# Design review: a nanobody against a Nevskiales acyl dehydratase

## The starting design and how it sat

The starting design was a 126-residue nanobody that lay across the strands and an adjoining loop of an acyl dehydratase from Nevskiales. Every structure here is a model, and every verdict on binding is a prediction drawn from it, not a measurement.

Target sequence: MESTTQRSDVGTALGSYAQAREWIGRRSELRLTDVAVDESRCKLFAALSEDANPAYWDRQWATAQFGAPLAPSGMTMSLIMSLPWKPGGAPNAAPSLAVDVPLPGQTFINVDTDCEFLRPIRWGDHFSVYEEIVDISAEKNTRLGRGHFVTTCMNLLDTKGQLVARLTNVLYRYEAAES

Starting nanobody: QVQLVESGGGLVQAGGSLRLSCAASGRTSGIYMTGWFRQAPGKEREIVGAIRRRRRRTYYADSVRGRVTISRDYAQNTVYLQMNSLKPEDTAVYYCAAVFYVFEDEIGKEDLYDYWGQGTQVTVSS

In silico complex, binder last:
């Protein structure tokens, strides 16, 4: 009967590593990014980072080189994240697929995020995003306690379905050691 | 599955140099850290150094600092250990190991590494 999926107080799905291994390779549905790449955010980001790259500032030069001015690559994570709130029935900030993986750990911490930039991002661009579970480690005994590393990858695609950027994230699901 | 194969070991005179290679195959795209370990006769296996897949950060044990360099050939999925100014106490079996993630302050903990090569012997004569 029935077992129903148990979840921790922080919302992580509870289960066994044997169940978790079946999730490797699972992908989210494809979603459109909530906002387009716009000039104002790009200039603000470049100004805050004091980045003088003419691709962000010299419209004529950037248009000749790339077809349009560019977004700084450092903005990529902000371009792929869902808005945390929307009016009228908008979903809550959805967790990564990594928190839905059934594992023994009742808690988690984000331990690493890295972004691979494959193609330039231009002002006015729109994207699609999907997440994939890349790997789930066997049990580890780390300084945080027993747990499993869950590696996911968010893939940013252009309107032709070509990969623009890939964000790889590692989340550690663990049982905290007693003091 | 990841397979690691070391090569480049051998006999060398004190003061000499050797370059070890670790070729990786299989599901290598998820590897976060590749480490070099060594085990001298009668001693526990110890880290020599490690290299992060991204941003090419390297880490070295104090016992070899300044004498070794770890580098990576991205196209060939190969990590190298260049050892210079070799001493007889560097005589050991050298192992390549890889893991999908490890905390930076635990890089030297061998039981956290998932994949291991067969080892290659380095012998430094006096």
């Amino acid at each position: 009967m029935e077992s129903t999926t148990q979840r921790s107080d922080v919302g992580t799905a509870l289960g066994s590593y044997a169940q978790a291994r079946e999730w490797i390779g699972r992908r989210s549905e494809l979603r459109l990014t909530d906002v387009a790449v716009d000039e104002s955010r790009c200039k603000l980001f470049a100004a805050l980072s004091e980045d003088a790259n003419p691709a962000y500032w010299d419209r004529q030069w950037a248009t000749a080189q790339f077809g349009a001015p560019l977004a700084p690559s450092g903005m990529t994570m902000s371009l792929i994240m869902s808005l945390p709130w929307k009016p009228g029935g908008a979903p809550n900030a959805a967790p990564s697929l990594a928190v839905d993986v059934p594992l023994p750990g009742q808690t988690f911490i984000n331990v690493d995020t890295d972004c691979e930039f494959l193609r330039p991002i231009r002002w006015g661009d729109h994207f699609s995003v999907y997440e994939e579970i890349v790997d789930i480690s066997a049990e580890k005994n780390t300084r945080l306690g027993r747990g499993h590393f869950v590696t996911t990858c968010m893939n940013l695609l252009d309107t032709k379905g070509q990969l623009v950027a890939r964000l790889t994230n590692v989340l550690y699901r663990y049982e905290a050691a007693e003091s | 599955q990841v397979q690691l194969v070391e090569s480049g070991g051998g006999l060398v005179q004190a003061g000499g140099s050797l370059r070890l290679s670790c070729a990786a195959s299989g599901r290598t795209s998820g590897i976060y850290m590749t480490g070099w370990f060594r085990q001298a006769p009668g001693k526990e296996r110890e880290i020599v150094g490690a290299i992060r897949r991204r941003r090419r950060r390297t880490y070295y044990a104090d016992s070899v600092r300044g004498r070794v360099t770890i580098s990576r050939d991205y196209a060939q999925n190969t990590v190298y250990l260049q050892m210079n100014s070799l001493k007889p106490e560097d005589t050991a079996v050298y192992y390549c190991a890889a893991v999908f993630y490890v905390f930076e302050d635990e890089i030297g903990k061998e039981d956290l590494y998932d994949y291991w090569g067969q080892g290659t012997q380095v012998t430094v004569s006096s």

Numbering is sequential along each chain rather than by an antibody scheme. In CDR3, Tyr101 and Phe103 covered a hydrophobic patch around the target's Val111 and Phe149, while Phe100 rested on target Asp135. Binder Asp105, Glu106, Leu112 and Asp114 held the target loop carrying Lys140 and Arg143. From CDR2, Arg52 and Arg54 formed salt bridges with the target's Asp112 and Asp114, respectively.

## The hydrophobic patch under CDR3

Round 1 put glutamate in place of Tyr32, asparagine in place of Tyr101 and tyrosine in place of the binder's Asp114. The predicted effect was strongly negative. No reliable pose emerged, so the cause was uncertain, but the replacements removed a ring from the patch, gave up a salt bridge to target Lys140 and introduced an acid near target Asp112.

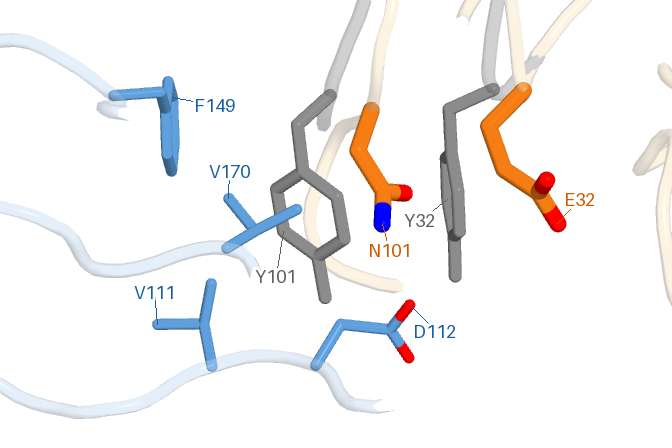
Asparagine in place of Tyr101 and glutamate in place of Tyr32, overlaid on the earlier pose, with old side chains gray, new ones orange and target Val111, Asp112, Phe149 and Val170 blue. Dashes in these pictures mark polar contacts in a single prediction; a bond that most other predictions lack is treated as absent in the text.

Round 2 tried phenylalanine in place of Tyr101, and predicted affinity was higher. The ring kept its packing against target Val111, Asp112, Phe149 and Val170 but lost the hydrogen bond to the Val111 backbone. That bond may not have repaid the cost of burying a hydroxyl in largely nonpolar surroundings. This became the best design so far.

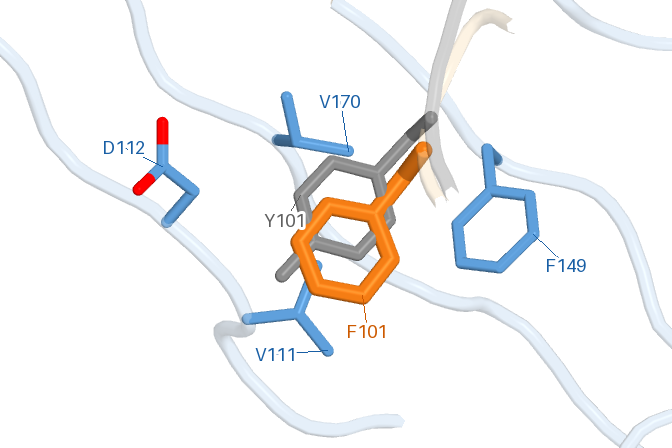
Phenylalanine in place of Tyr101, beside target Val111, Asp112, Phe149 and Val170.

In round 3, tyrosine in place of Arg54 and histidine in place of Phe101 were expected to reduce affinity sharply. Tyr54 still touched target Asp114, but lacked a complementary charge and no longer reached Thr168. His101 stayed on the patch without meeting target Asp112, and its smaller, more polar ring probably suited the site less well. Extra packing by binder Phe100 and Phe103 did not compensate.

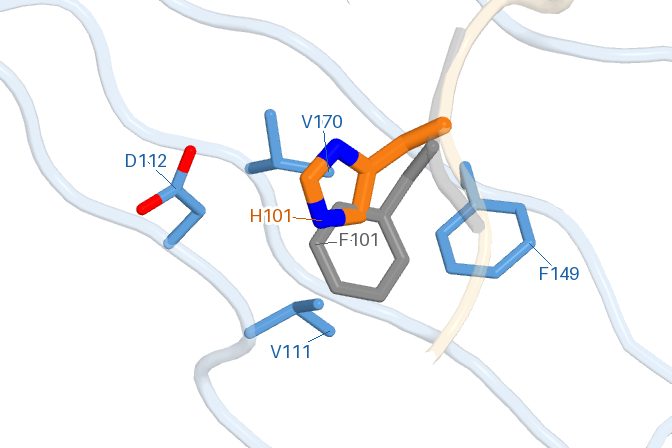
Histidine in place of Phe101, with target Val111, Asp112, Phe149 and Val170.

Leucine in place of Phe101 was the only replacement in round 4, and predicted affinity was far lower. The nanobody could not be placed with confidence. Since leucine is also hydrophobic, the patch seemed to need the size or flat face of the ring as well.

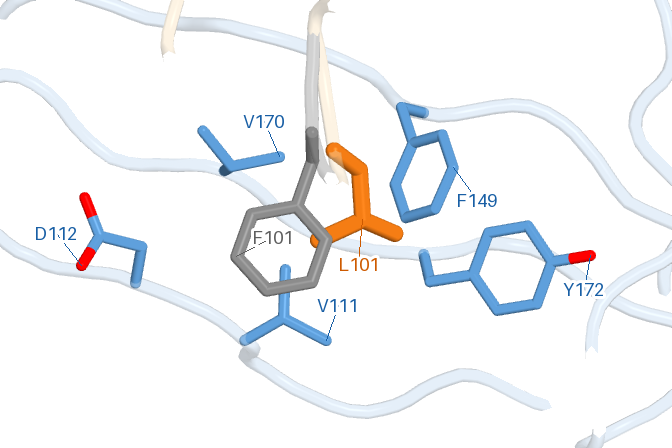
Leucine in place of Phe101, overlaid on the earlier pose near target Val111, Asp112, Phe149, Val170 and Tyr172.

Round 5 combined methionine in place of Phe101 with serine in place of the binder's Asp114, to a strongly negative predicted effect. The model settled on no dependable pose. Trading the ring for a flexible chain, losing the charge that paired with target Lys140, or both could have been responsible.

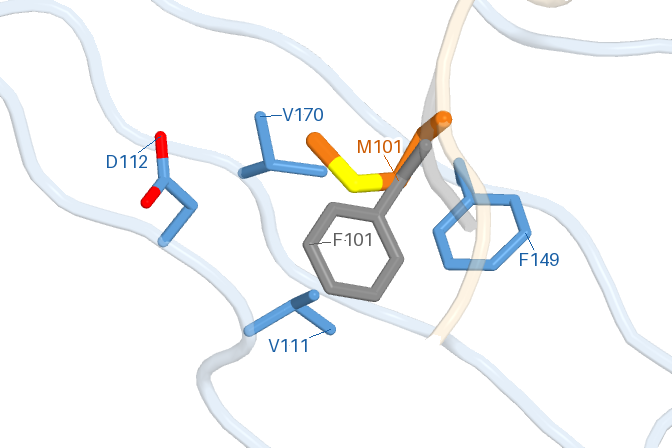
Methionine in place of Phe101, with target Val111, Asp112, Phe149 and Val170.

## The acidic strand and the neighbouring patch

Round 6 introduced proline in place of Gly30, arginine in place of Tyr32 and lysine in place of Glu106. Predicted affinity was much lower. Arg32, in CDR1, gained a salt bridge to target Asp112, but the pose shifted and binder Arg52 and Arg55 lost their bridges to the same acidic strand. Lys106 gave up the glutamate's packing and backbone hydrogen bond at target Arg143, plausibly through charge repulsion.

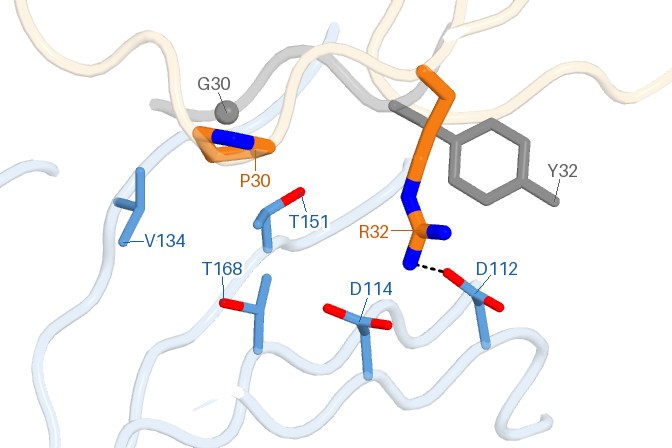
Arginine in place of Tyr32 and proline in place of Gly30, with target Asp112, Asp114, Val134, Thr151 and Thr168.

For round 7, glycine in place of Arg55, tyrosine in place of Phe100 and tryptophan in place of Phe101 were together expected to reduce affinity greatly. Gly55 lost the salt bridge to target Asp114 and the hydrogen bond to the Thr113 backbone. Tyr100 added a hydrogen bond to target Asp135, while the bulkier Trp101 no longer met target Val170. This round alone could not separate their effects.

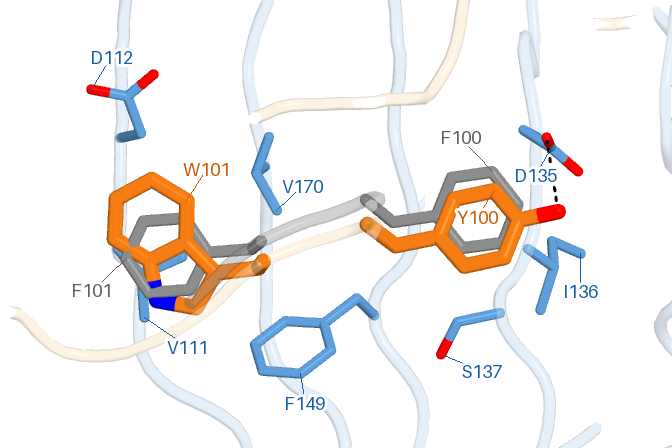
Tryptophan in place of Phe101 and tyrosine in place of Phe100, with target residues including Val111, Asp135, Phe149 and Val170.

Round 8 placed phenylalanine in place of Ser29, threonine in place of Gly30 and leucine in place of Phe101. The predicted effect was heavily negative, with no trustworthy pose. The original CDR1 residues had only grazed the target around Val134. Little could be learned about them, because Leu101 had already produced a large drop by itself.

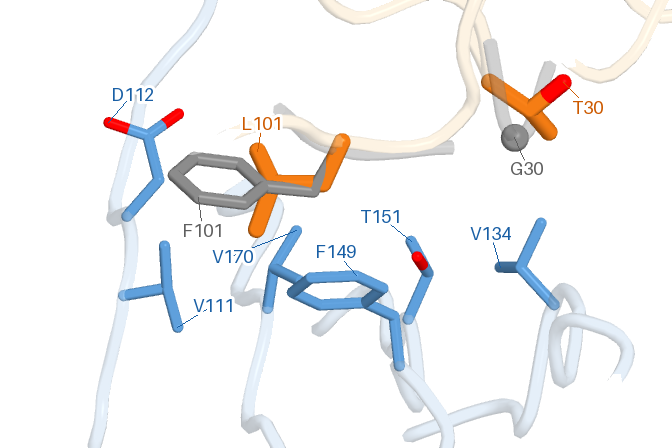
Leucine in place of Phe101 and threonine in place of Gly30, with target residues including Val111, Val134, Phe149 and Thr151.

Round 9 repeated tyrosine in place of Phe100 and tryptophan in place of Phe101, leaving Arg55 intact. Predicted affinity was again far lower, so the drop in round 7 had not required the loss of that arginine. Tyr100 bonded to target Asp135 and Trp101 kept the phenylalanine's partners, but binder Glu106 lost its packing on target Arg143, as it had in round 7. The larger ring may have strained CDR3, although the contacts hardly explained so large a change.

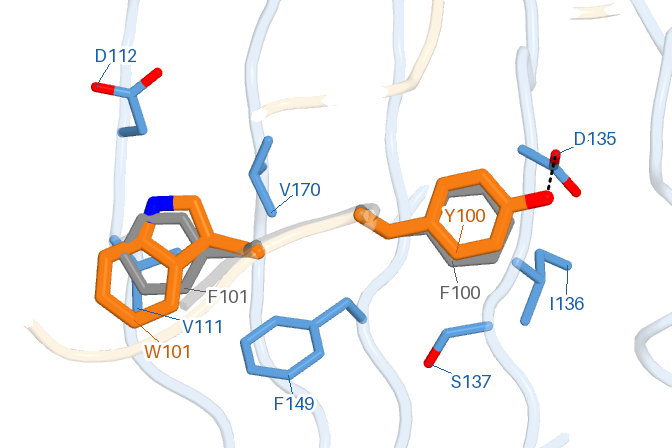
Tryptophan in place of Phe101 and tyrosine in place of Phe100, near target Val111, Asp135, Ser137, Phe149 and Val170.

In round 10, leucine in place of Arg54 had a negative predicted effect. This CDR2 side chain stayed against target Asp114 and exchanged Thr168 for Glu116, while binder Glu106 again lost packing on target Arg143. A nonpolar group against acids was probably a poorer match than arginine, even though binder Arg52 picked up a salt bridge to target Asp114.

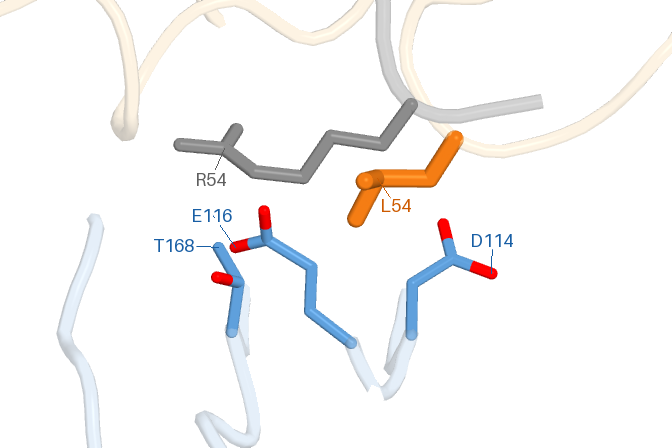
Leucine in place of Arg54, with target Asp114, Glu116 and Thr168.

## The basic loop and the edge of the patch

Round 11 brought tryptophan in place of Tyr32, arginine in place of Phe101 and lysine in place of Leu112, a set expected to reduce affinity severely. There was no reliable pose to inspect. In the earlier arrangement, Arg101 would have put a charge on the hydrophobic patch, and Lys112 would have lain near the like-charged target Lys140.

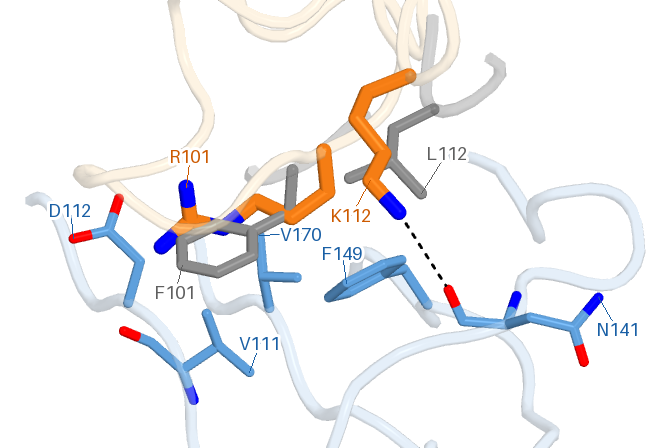
Arginine in place of Phe101 and lysine in place of Leu112, with target Val111, Asp112, Asn141, Phe149 and Val170.

With tryptophan in place of Phe101 and glutamine in place of Asp105, round 12 gave much lower predicted affinity. The binding geometry was uncertain. Neutral glutamine could not have kept the salt bridge to target Arg143, which may have compounded a poor fit of the tryptophan.

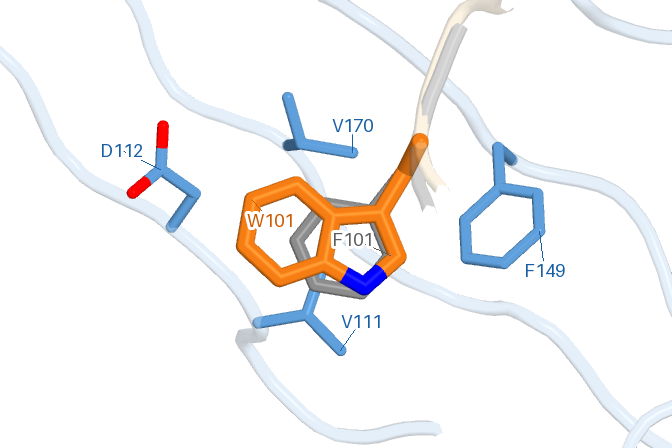
Tryptophan in place of Phe101, with target Val111, Asp112, Phe149 and Val170.

Round 13 tested lysine in place of Gly30 and tyrosine in place of Phe103. The predicted effect was strongly negative, and no convincing pose was found. Phe103 had nestled against target Val111, Thr142, Arg143 and Leu144, where a hydroxyl might have been hard to accommodate. A lysine near target Val134 was an equally possible cause.

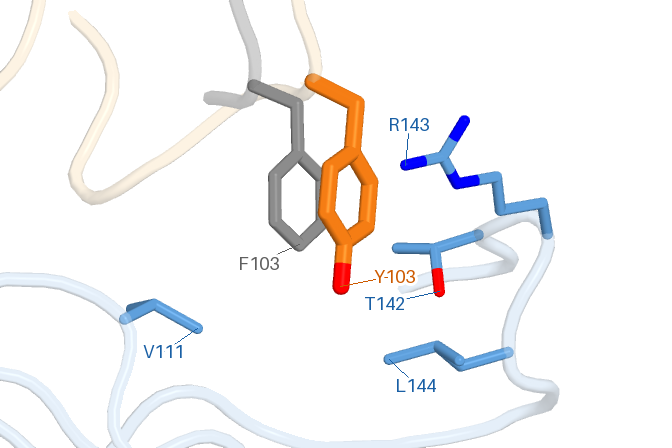
Tyrosine in place of Phe103, with target Val111, Thr142, Arg143 and Leu144.

Round 14 paired tyrosine in place of Phe100 with arginine in place of Lys109, and was expected to enhance affinity. Tyr100 kept its packing on target Asp135 and Ser137 and added a hydrogen bond to Asp135. Arg109 bonded to the backbone of target Asn141, whereas lysine had made no lasting contact. Either CDR3 replacement could have helped, and both were carried into the best design so far. The result also pointed to Trp101 as the likelier problem in rounds 7 and 9.

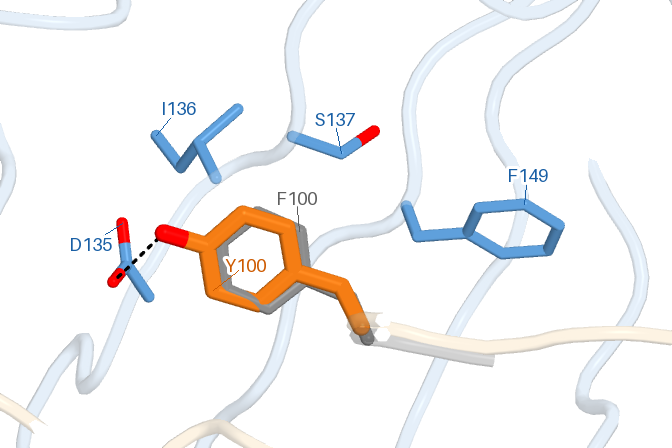
Tyrosine in place of Phe100, with target Asp135, Ile136, Ser137 and Phe149.

## The CDR1 surface and the CDR3 contacts

Round 15 used valine in place of Thr28, phenylalanine in place of Gly30 and methionine in place of Leu112. The predicted effect was positive, and all three were kept in the best design so far. Where glycine had only brushed the strands, Phe30 packed against target Val134, Cys153, Arg166 and Thr168. Met112 lay against target Lys140 and Thr142, where leucine had made a backbone hydrogen bond to Lys140. Position 28 had no steady contact before or after.

Binder Arg27, Ser29 and Arg54 also gained polar links to target Glu132, Arg166 and Asp114, respectively, while binder Arg52 and Arg55 lost their salt bridges. Covering more of the strands with a ring was a plausible source of the gain, but no variant isolated it.

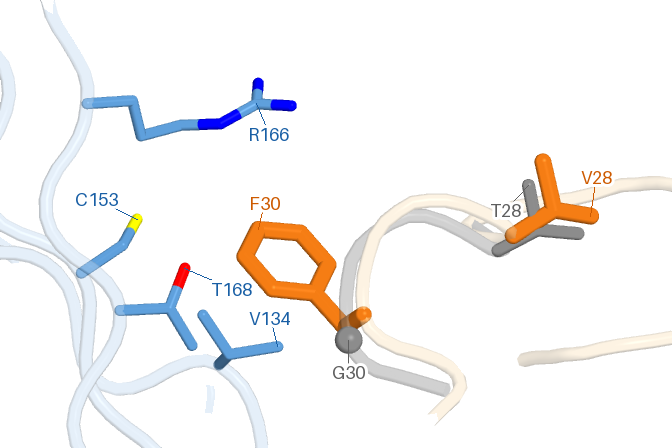
Phenylalanine in place of Gly30 and valine in place of Thr28, with the old binder overlaid on the new pose near target Val134, Cys153, Arg166 and Thr168.

In round 16, with histidine in place of Tyr32 and glycine in place of Arg109, predicted affinity was lower. His32 only skimmed target Asp112, against which tyrosine had packed. Gly109 lost the hydrogen bond to target Asn141, and binder Phe103 lost contact with target Arg143. The smaller side chains appeared to loosen both regions, in unknown proportions.

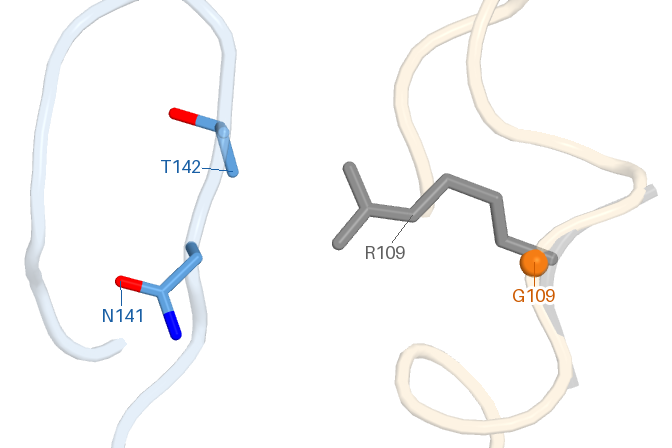
Glycine in place of Arg109, with target Asn141 and Thr142.

Round 17 put proline in place of Phe101, which was expected to reduce affinity greatly. Proline still touched target Phe149 and Val170 but not Val111 or Asp112, probably because it was too short and constrained the backbone. CDR1 also lost its contacts with target Glu132 and Cys153 and its hydrogen bond to Arg166. New salt bridges from CDR2 to target Asp112 did not make up the difference.

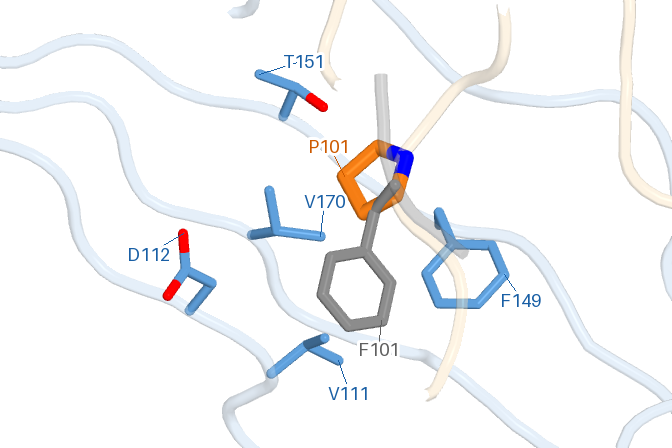
Proline in place of Phe101, with target Val111, Asp112, Phe149, Thr151 and Val170.

## The whole interface

The best design overall came from round 15, with predicted affinity far higher than at the start and a confidently modelled interface. It carried Val28, Phe30, Tyr100, Phe101, Arg109 and Met112.

Final nanobody: QVQLVESGGGLVQAGGSLRLSCAASGRVSFIYMTGWFRQAPGKEREIVGAIRRRRRRTYYADSVRGRVTISRDYAQNTVYLQMNSLKPEDTAVYYCAAVYFVFEDEIGREDMYDYWGQGTQVTVSS

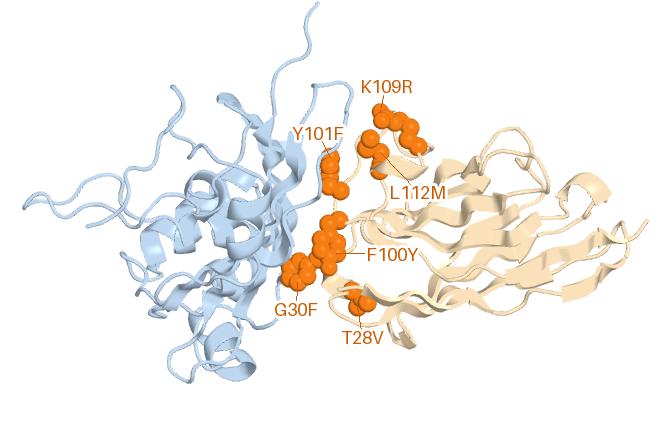
The final complex, with the target pale blue, the binder pale orange and side chains that differ from the start as orange spheres.

The predictions favored phenylalanine at binder position 101, on the patch formed by target Val111, Phe149 and Val170. Tyrosine did less well, and every variant with another residue there fared far worse, although only leucine and proline among those were tested alone. Phe103 extended this nonpolar core toward the target's basic loop.

Around the core, the favored designs matched the target's charges, with binder Asp105, Glu106 and Asp114 along that loop and Arg54 at the acidic strand, where they also retained Tyr32. On the evidence of combined replacements only, the predictions also favored an aromatic ring at binder position 30, hydrogen-bond donors at 100 and 109, and methionine at 112. They argued against changing the ring at 101 or making 54 nonpolar and, less directly, against removing the CDR3 acids. Salt bridges gained elsewhere did not offset lost packing at the core.